# Mutating an antibody Fv against a T9SS type A sorting domain

The target was a T9SS type A sorting domain-containing protein from Bacteroidota: MLSPNPTGTYFLITKNEVDAEEYSVDIKDVSGRVILQTDNYTFGKLIDIRNVAQGIYLVVISKPNEVMFTQKLVITK

The starting antibody Fv was: VH: EVQLVESGGGLVQPGGSLRLSCVASGLSLDDFGMSWVRQAPGKGLEWVSAISDNRGNTYYSDSVKGRFTISRDSSMNTLYLQMDSLRVEDTAVYFCARENGVTITGGEDSPGVIDYWGQGTLVTVSS VL: QSVVTQPPSVSAAPGQKVTISCSGGSFNSVFSLVSWYQQLPGTAPKLLIYDANKRLSGIPDRFSGSKSGTSATLDITGLQTGDEADYYCGTLDLLEYSHVFGGGTKLTVL

In silico complex, binder last:
Amino acid sequence: MLSPNPTGTYFLITKNEVDAEEYSVDIKDVSGRVILQTDNYTFGKLIDIRNVAQGIYLVVISKPNEVMFTQKLVITK
Amino acid sequence: EVQLVESGGGLVQPGGSLRLSCVASGLSLDDFGMSWVRQAPGKGLEWVSAISDNRGNTYYSDSVKGRFTISRDSSMNTLYLQMDSLRVEDTAVYFCARENGVTITGGEDSPGVIDYWGQGTLVTVSS
Amino acid sequence: QSVVTQPPSVSAAPGQKVTISCSGGSFNSVFSLVSWYQQLPGTAPKLLIYDANKRLSGIPDRFSGSKSGTSATLDITGLQTGDEADYYCGTLDLLEYSHVFGGGTKLTVL
């Protein structure tokens, strides 16, 4: 079940070929400012966004000096 | 070893149909978004169509909407492009391409980066 | 309308640096991600740079990219004759599921 409606409280990130490695996750606003950051993220874990205002954001998932993925995040309250 | 092998190209008359296939090995097509990109002889690259990863939603460029249908068969690990009502301007090498990205719960589909390409198959639409 | 523009050709001598530009109105959106592709004669395109400045594993560091305002650039330093190819920028739109390619730039190494 991938549809946590009606929520602006939590989200998670998945990839079909997941690994158990740790990633950095940044949430950025439309100006590029990082508004929330977490290290030691593993795919499938919840990220708490209860204190993030509704809007459209970028999510950047990366490991240092290696892979990076960028995706949109839509928060509705 | 990842491979994408296109087939099904050939000579067809305007108004005709062709079905392109792209067989994947070394990856599961269900794990990735997939795209078709074409290149007319001596011209640049043009994105044609995509199917999103495990959601399977389909997307088309304006130039092919209503005429082309992308699909995949998970049991055969094969991507298809059904091309109907072909026109001379559809003449091109058609590449199968992988999109790599991540999924966020509750989010809409978004494209991944096209990070791997097959060798292409030539479609010629001519009388 | 999402139009992506590249110069049709560039040239430079071996060992020199070349810059290939790519511009589009959507580039000022943080949701428009730019990639660069190399297409050697008679071959399929190959990804070099994604998300404007991230080099794919195995790509030499003499290839680099950047994005500012409505334009993106690919820089190639230490030019080699094997770099002679067509180079395409491509954009993906995270908001609208779409990919748009520039018209391509032919690099000649003289």
């Amino acid at each position: 079940m991938l549809s946590p409606n009606p929520t602006g409280t939590y989200f998670l990130i998945t990839k079909n070929e997941v690994d158990a490695e740790e990633y950095s996750v940044d949430i950025k606003d439309v100006s590029g400012r990082v508004i929330l950051q977490t290290d030691n993220y593993t795919f499938g874990k919840l990220i708490d966004i209860r204190n993030v205002a509704q809007g459209i954001y970028l999510v950047v998932i990366s490991k240092p000096n290696e892979v990076m993925f960028t995706q949109k995040l839509v928060i509705t309250k | 070893e990842v491979q994408l092998v296109e087939s099904g190209g050939g000579l067809v008359q305007p108004g005709g149909s062709l079905r392109l296939s792209c067989v994947a090995s070394g990856l599961s097509l269900d794990d990735f978004g997939m795209s078709w990109v074409r290149q007319a002889p001596g011209k640049g690259l043009e994105w044609v169509s995509a199917i999103s990863d495990n959601r399977g939603n389909t997307y088309y460029s304006d130039s092919v909407k209503g005429r082309f249908t992308i699909s995949r068969d998970s049991s055969m690990n094969t991507l298809y492009l059904q091309m109907d009502s072909l026109r001379v301007e559809d003449t091109a090498v058609y590449f199968c391409a992988r999109e790599n990205g991540v999924t966020i719960t509750g989010g809409e589909d978004s494209p991944g980066v096209i990070d791997y390409w097959g060798q292409g198959t030539l479609v010629t639409v001519s009388s | 309308q999402s139009v992506v523009t590249q110069p049709p050709s560039v040239s430079a001598a071996p060992g020199q640096k070349v810059t290939i530009s790519c511009s589009g109105g959507s580039f000022n959106s943080v949701f428009s991600l730019v990639s660069w592709y190399q297409q050697l004669p008679g071959t399929a395109p190959k990804l070099l740079i994604y998300d404007a400045n991230k080099r794919l594993s195995g790509i030499p560091d003499r290839f680099s990219g950047s994005k500012s305002g409505t334009s993106a650039t690919l820089d190639i330093t230490g030019l080699q004759t094997g770099d002679e190819a067509d180079y395409y920028c491509g954009t993906l739109d995270l908001l609208e599921y779409s990919h748009v390619f520039g018209g391509g730039t032919k690099l000649t190494v003289l």

Residues are numbered sequentially along each chain, not by an antibody convention. All structures and binding effects described here were computed, and none was measured at the bench.

The site consisted of target strand residues within I56–I61 and E66–V74, together with loop residues including F11–E17, V30 and F43. In the starting model, CDR-H3 ran alongside target L12–T14, making backbone hydrogen bonds, while CDR-H1 met target N16 and E17. On the VL side, CDR-L1 covered target V30 and I56–L58, CDR-L2 lay against target M68 and T70, and CDR-L3 reached target Q71 and K72. Each step mutated the best design so far, called the parent.

1. VH D30W replaced a CDR-H1 aspartate that made a backbone hydrogen bond with target N16. Predicted binding was essentially preserved, and the parent stayed. The tryptophan kept that bond and added no contact, while VL F31 and VL L95 lost contacts with target K72. The side chain here probably mattered little, since a small acid and a large aromatic served about equally.

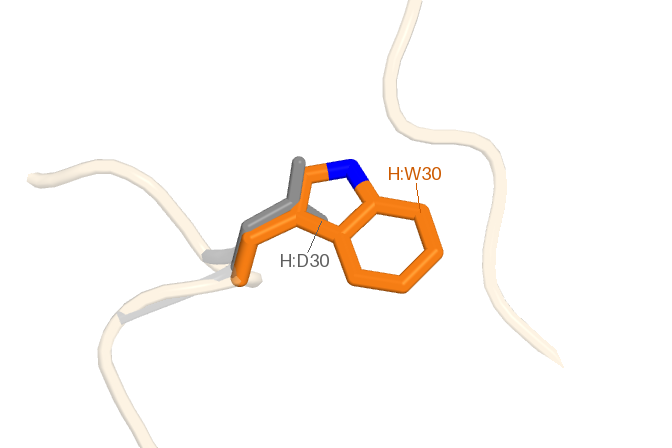
VH D30W, with no target residue near enough to draw; in the close-ups, old side chains are gray, new ones orange and target residues blue. The close-ups each come from a single predicted structure, whose polar contacts are dashed; the discussion ignores those that don't recur across predictions.

2. VH G107Q put a side chain on a CDR-H3 glycine that had no steady contact with the target. The variant was predicted to be the stronger binder and became the parent. The glutamine packed against target L73 and V74 and hydrogen-bonded to the V74 backbone. Elsewhere, VH D53 gained a hydrogen bond to target N16, while target K72 lost its salt bridge with VH E108 and its backbone hydrogen bond with VL L95. Glutamine is long enough to lie against a strand and still offer its amide to the main chain, which likely outweighed those losses.

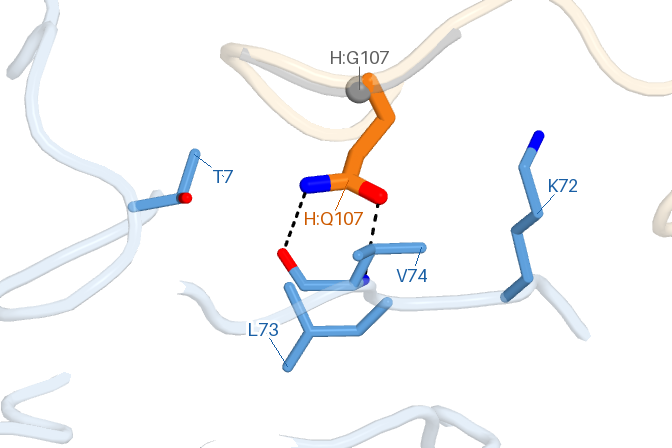
VH G107Q with target T7, K72, L73 and V74.

3. VL L92Q changed a CDR-L3 leucine that made no steady target contact. Our model suggested that it enhanced recognition, so it was carried forward alongside VH G107Q. The glutamine made no steady contact either, and packing was lost between VL F31 and target K72 and between VL L94 and target T70. The contacts did not explain the gain, though an indirect effect on loop shape was possible.

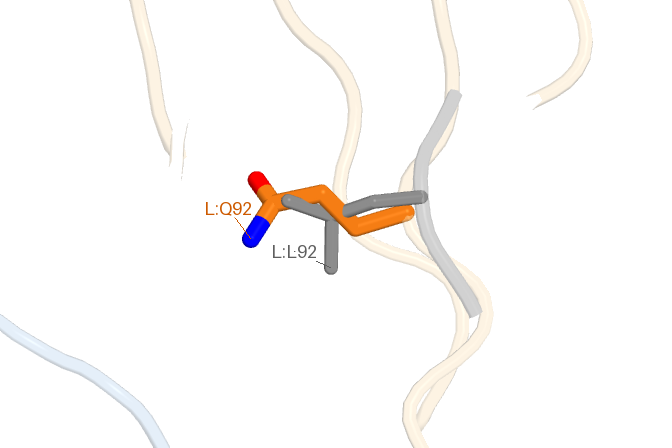
VL L92Q, with no target residue within drawing distance.

4. VH N100S shortened a CDR-H3 asparagine that hydrogen-bonded to target K15. Predicted binding was severely impaired, and the mutation was dropped. The variant could not be placed on the target with confidence, so there were no new contacts to inspect. Serine is also polar, but it may have been too short to reach K15 or to support the loop as the amide did.

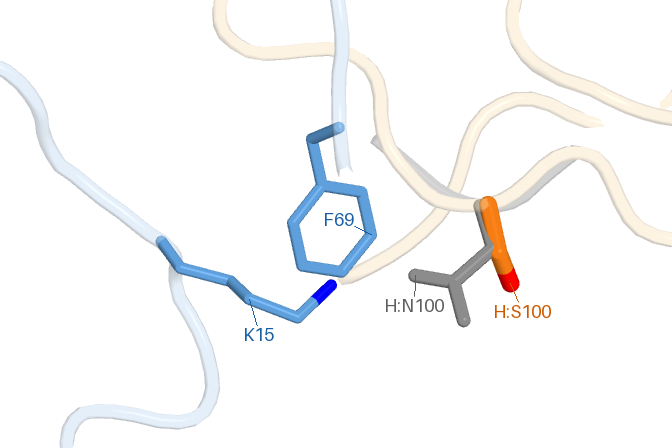
VH N100S, superposed on the parent's pose, with target K15 and F69.

5. VH T103Y altered a CDR-H3 threonine whose main chain hydrogen-bonded to that of target T14. The variant was computed to be much the weaker binder and was set aside. No reliable pose emerged. A backbone bond can still depend on the side chain: β-branched threonine favors an extended conformation, and a bulky tyrosine may have disturbed the close pairing of the two chains.

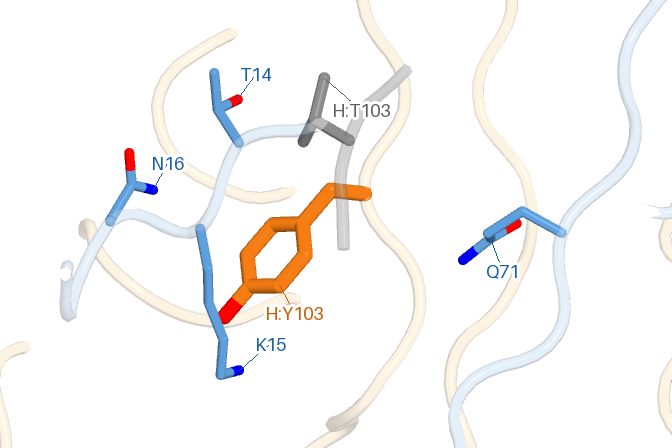
VH T103Y, laid onto the parent's pose, with target T14, K15, N16 and Q71.

6. VH N54S changed a CDR-H2 asparagine that only grazed target N16. Our model suggested little effect on recognition, and the parent was retained. The serine brushed N16 just as lightly, and VH V102 picked up packing against target I61. Unlike the same substitution at VH 100, this one had no hydrogen bond to the target to lose, which probably explained the tolerance.

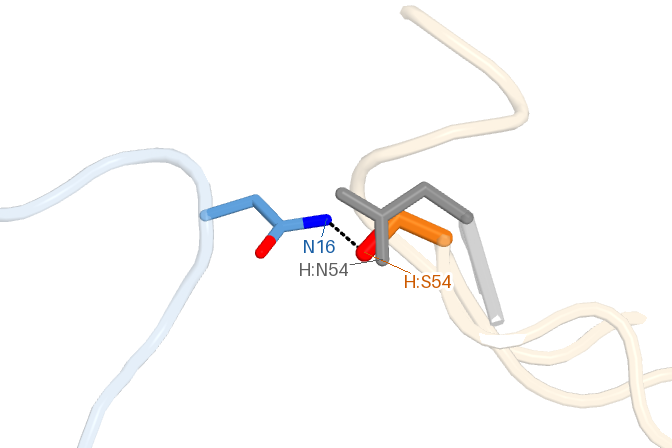
VH N54S beside target N16.

7. VH S110F replaced a CDR-H3 serine that hydrogen-bonded to target Q71. Predicted binding was impaired, so the serine stayed. The ring packed against target Q71 and K72, and VL F31 regained its contact with K72. However, the serine's hydrogen bond disappeared, as did the backbone bond between VH V102 and target Q71 and the packing of VL V30 on target V30. The added surface apparently did not repay the loss of polar partners for Q71.

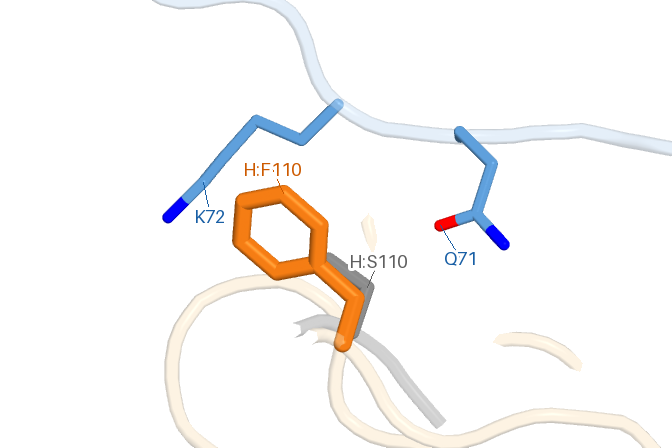
VH S110F with target Q71 and K72.

8. VL L95A trimmed a CDR-L3 leucine that lay against target K72. The variant was predicted to be neither appreciably stronger nor weaker, and it was not adopted. The alanine made a backbone hydrogen bond with K72, while VL L94 lost its own. VL L94 also gained packing on target T70, and VH V102 on target Q71. The loop seemed able to trade one contact for another without needing the leucine's bulk.

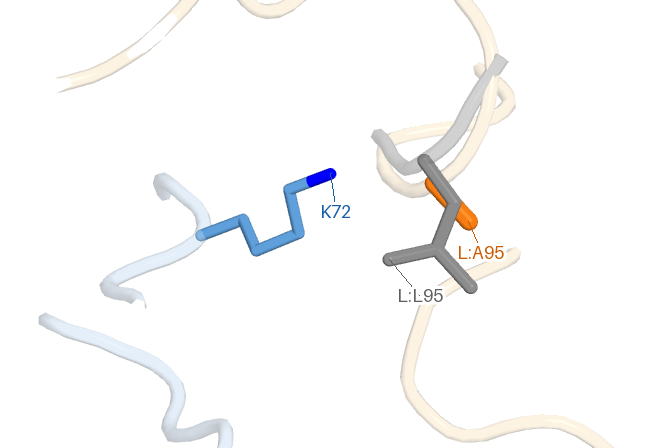
VL L95A beside target K72.

9. VH P111I replaced a CDR-H3 proline that made only glancing contact with target Q71. Our model suggested that it hindered recognition, and the proline was kept. Isoleucine touched Q71 no more firmly. VH V102 gained packing on that residue, but VL L94 lost its backbone hydrogen bond with target K72. Proline restricts the main chain, so the cost may have come from loosening the long loop.

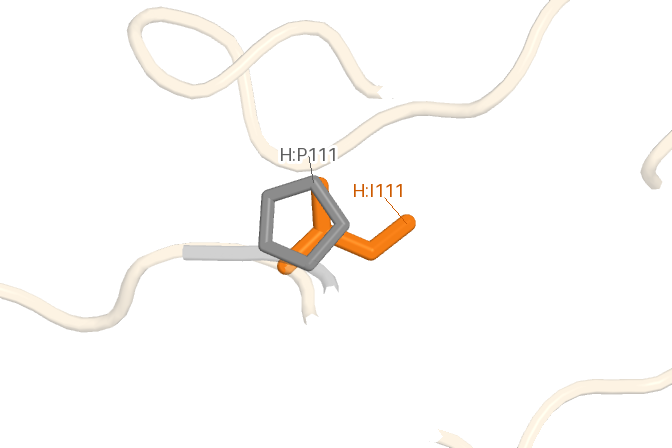
VH P111I, with no target residue close enough to show.

10. VL D51L exchanged a CDR-L2 aspartate that packed against target M68 and hydrogen-bonded to target T70. Predicted binding fell sharply, and the parent stood. The model found no convincing arrangement for the complex. Leucine might seem a good neighbor for methionine, but it cannot accept a hydrogen bond, and it probably left the T70 hydroxyl without a partner.

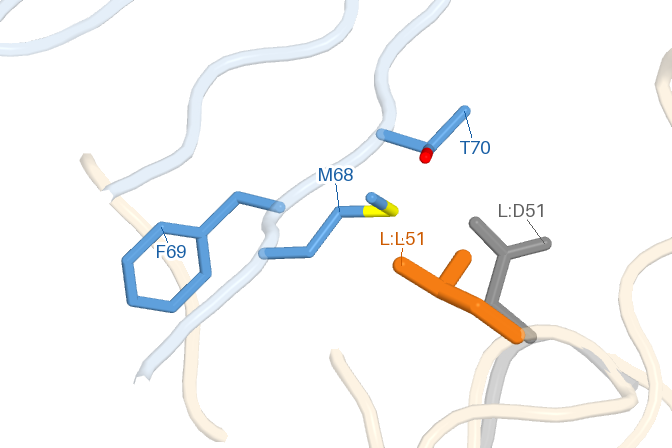
VL D51L, superposed on the parent's pose, with target M68, F69 and T70.

11. VL F31I replaced the CDR-L1 phenylalanine that covered target V30, I56, Y57 and L58. The variant was predicted to be a far weaker binder and was discarded. Isoleucine only skimmed target I56 and L58, and across the interface VH N100 and VH G101 lost their hydrogen bonds with target K15. Hydrophobicity alone was apparently not enough: the broad, flat ring likely spanned this patch and helped seat the whole Fv.

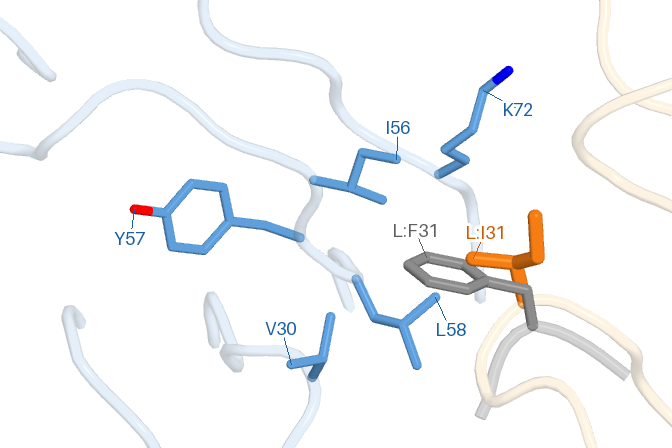
VL F31I with target V30, I56, Y57, L58 and K72.

12. VH I104T changed a CDR-H3 isoleucine that packed against target F11, V59 and Q71. Our model suggested that it greatly hindered recognition, and it was not kept. The variant had no trustworthy pose. Threonine retains the β-branch, but it is smaller and polar, so it probably underfilled a largely hydrophobic site while burying a hydroxyl there.

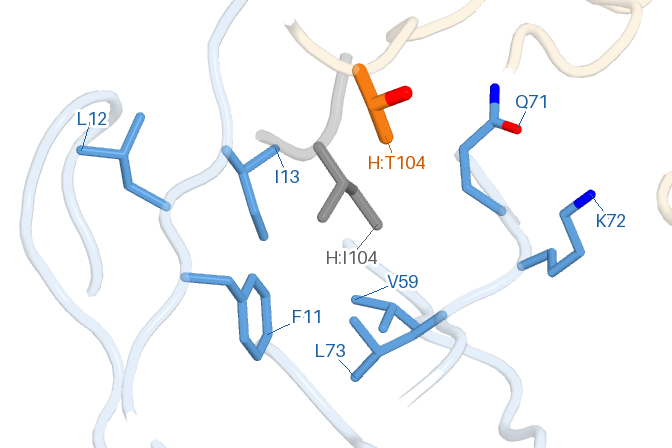
VH I104T, laid onto the parent's pose, with target F11, L12, I13, V59, Q71, K72 and L73.

13. VH V102L enlarged a CDR-H3 valine that packed against target I13, K15, F43 and F69 and made a backbone hydrogen bond with target Q71. Predicted binding was badly impaired, so the valine remained. Leucine kept I13, F69 and the hydrogen bond, but exchanged K15 and F43 for target I61 and Q71. VH T103 gained packing on target T14, while VH G101 lost its backbone bond with target K15. The longer side chain, branched farther out, seemed to sit differently and pull this stretch away from K15.

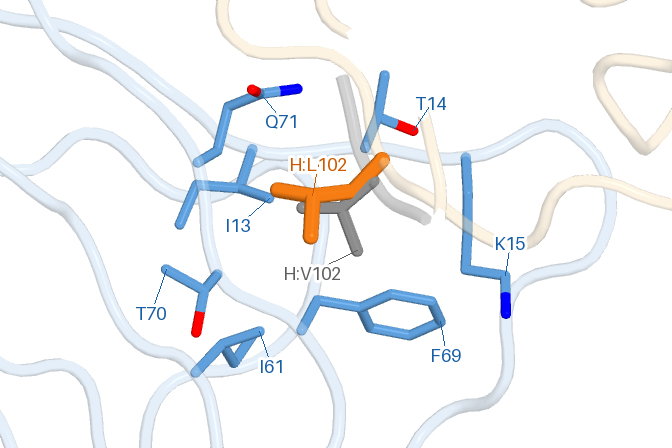
VH V102L with target I13, T14, K15, I61, F69, T70 and Q71.

14. VH P111T returned to the CDR-H3 proline at the fringe of target Q71. The variant was computed to be the weaker binder by a wide margin and was dropped. Its placement on the target was too uncertain to interpret. With both a nonpolar and a polar replacement faring worse, the proline's likely job was to shape the loop. The contacts could not tell us why threonine cost more than isoleucine.

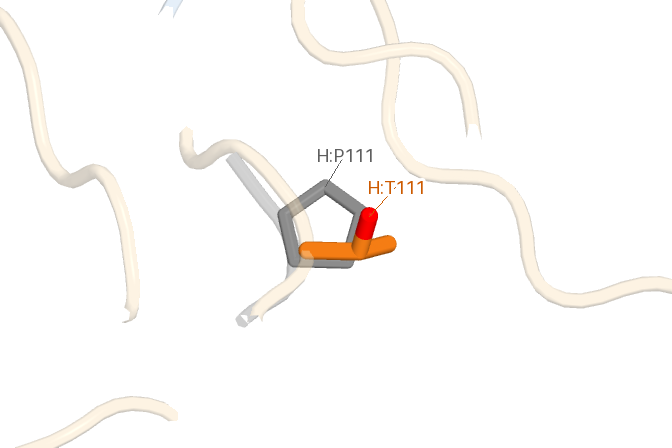
VH P111T, superposed on the parent's pose, with no target residue near enough to draw.

15. VL F31Y added a hydroxyl to the CDR-L1 ring that lay over target V30, I56, Y57 and L58. Our model suggested that it strongly hindered recognition, and the parent was unchanged. The tyrosine made no steady target contact. The patch may have had neither room nor a partner for the hydroxyl. Taken with the isoleucine result, this suggested a need for both the ring's shape and its nonpolar edge.

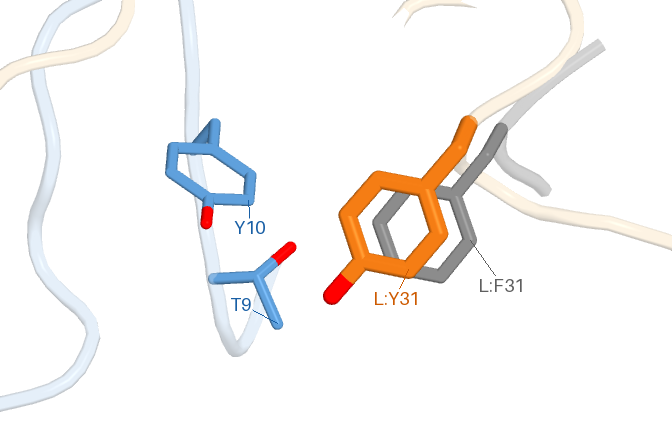
VL F31Y, with the parent laid onto the variant's pose and target T9 and Y10 shown.

The best design carried VH G107Q/VL L92Q. It was predicted to bind far better than the starting Fv, although its modelled interface was only moderately confident.

Its sequence was: VH: EVQLVESGGGLVQPGGSLRLSCVASGLSLDDFGMSWVRQAPGKGLEWVSAISDNRGNTYYSDSVKGRFTISRDSSMNTLYLQMDSLRVEDTAVYFCARENGVTITGQEDSPGVIDYWGQGTLVTVSS VL: QSVVTQPPSVSAAPGQKVTISCSGGSFNSVFSLVSWYQQLPGTAPKLLIYDANKRLSGIPDRFSGSKSGTSATLDITGLQTGDEADYYCGTQDLLEYSHVFGGGTKLTVL

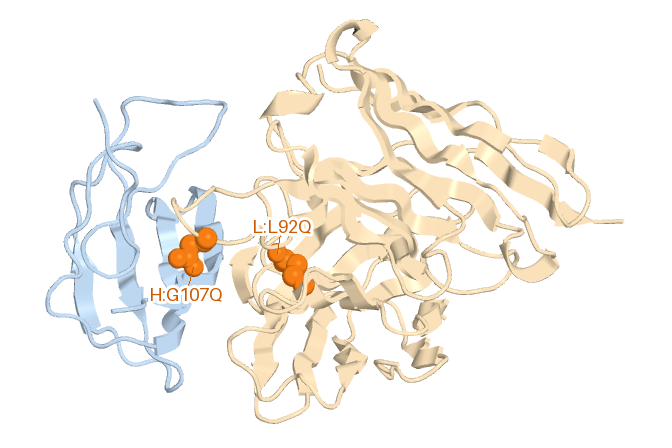
The final complex, with the target in pale blue, the Fv in pale orange and the side chains that differ from the start as orange spheres.

The predictions favored an extended CDR-H3 paired with the backbone of target L12–T14, with threonine rather than a bulky aromatic at VH 103 and proline at VH 111. They favored closely fitted nonpolar side chains at three positions: valine at VH 102 against target I13, F43 and F69, isoleucine at VH 104 against target F11 and V59, and phenylalanine at VL 31 over target V30 and I56–L58. Around these, the preferred polar partners were VH N100 for target K15, VH S110 for target Q71, VL D51 for target T70 and VH Q107 for the target V74 backbone. Glutamine was also favored at VL 92, for reasons that remained unclear, while VH 30, VH 54 and VL 95 each tolerated the one substitution tried. The changes to avoid, by these predictions, were shortening a polar partner, trading its hydrogen bond for hydrophobic bulk, replacing the proline, and altering the size or polarity of the three nonpolar anchors even conservatively.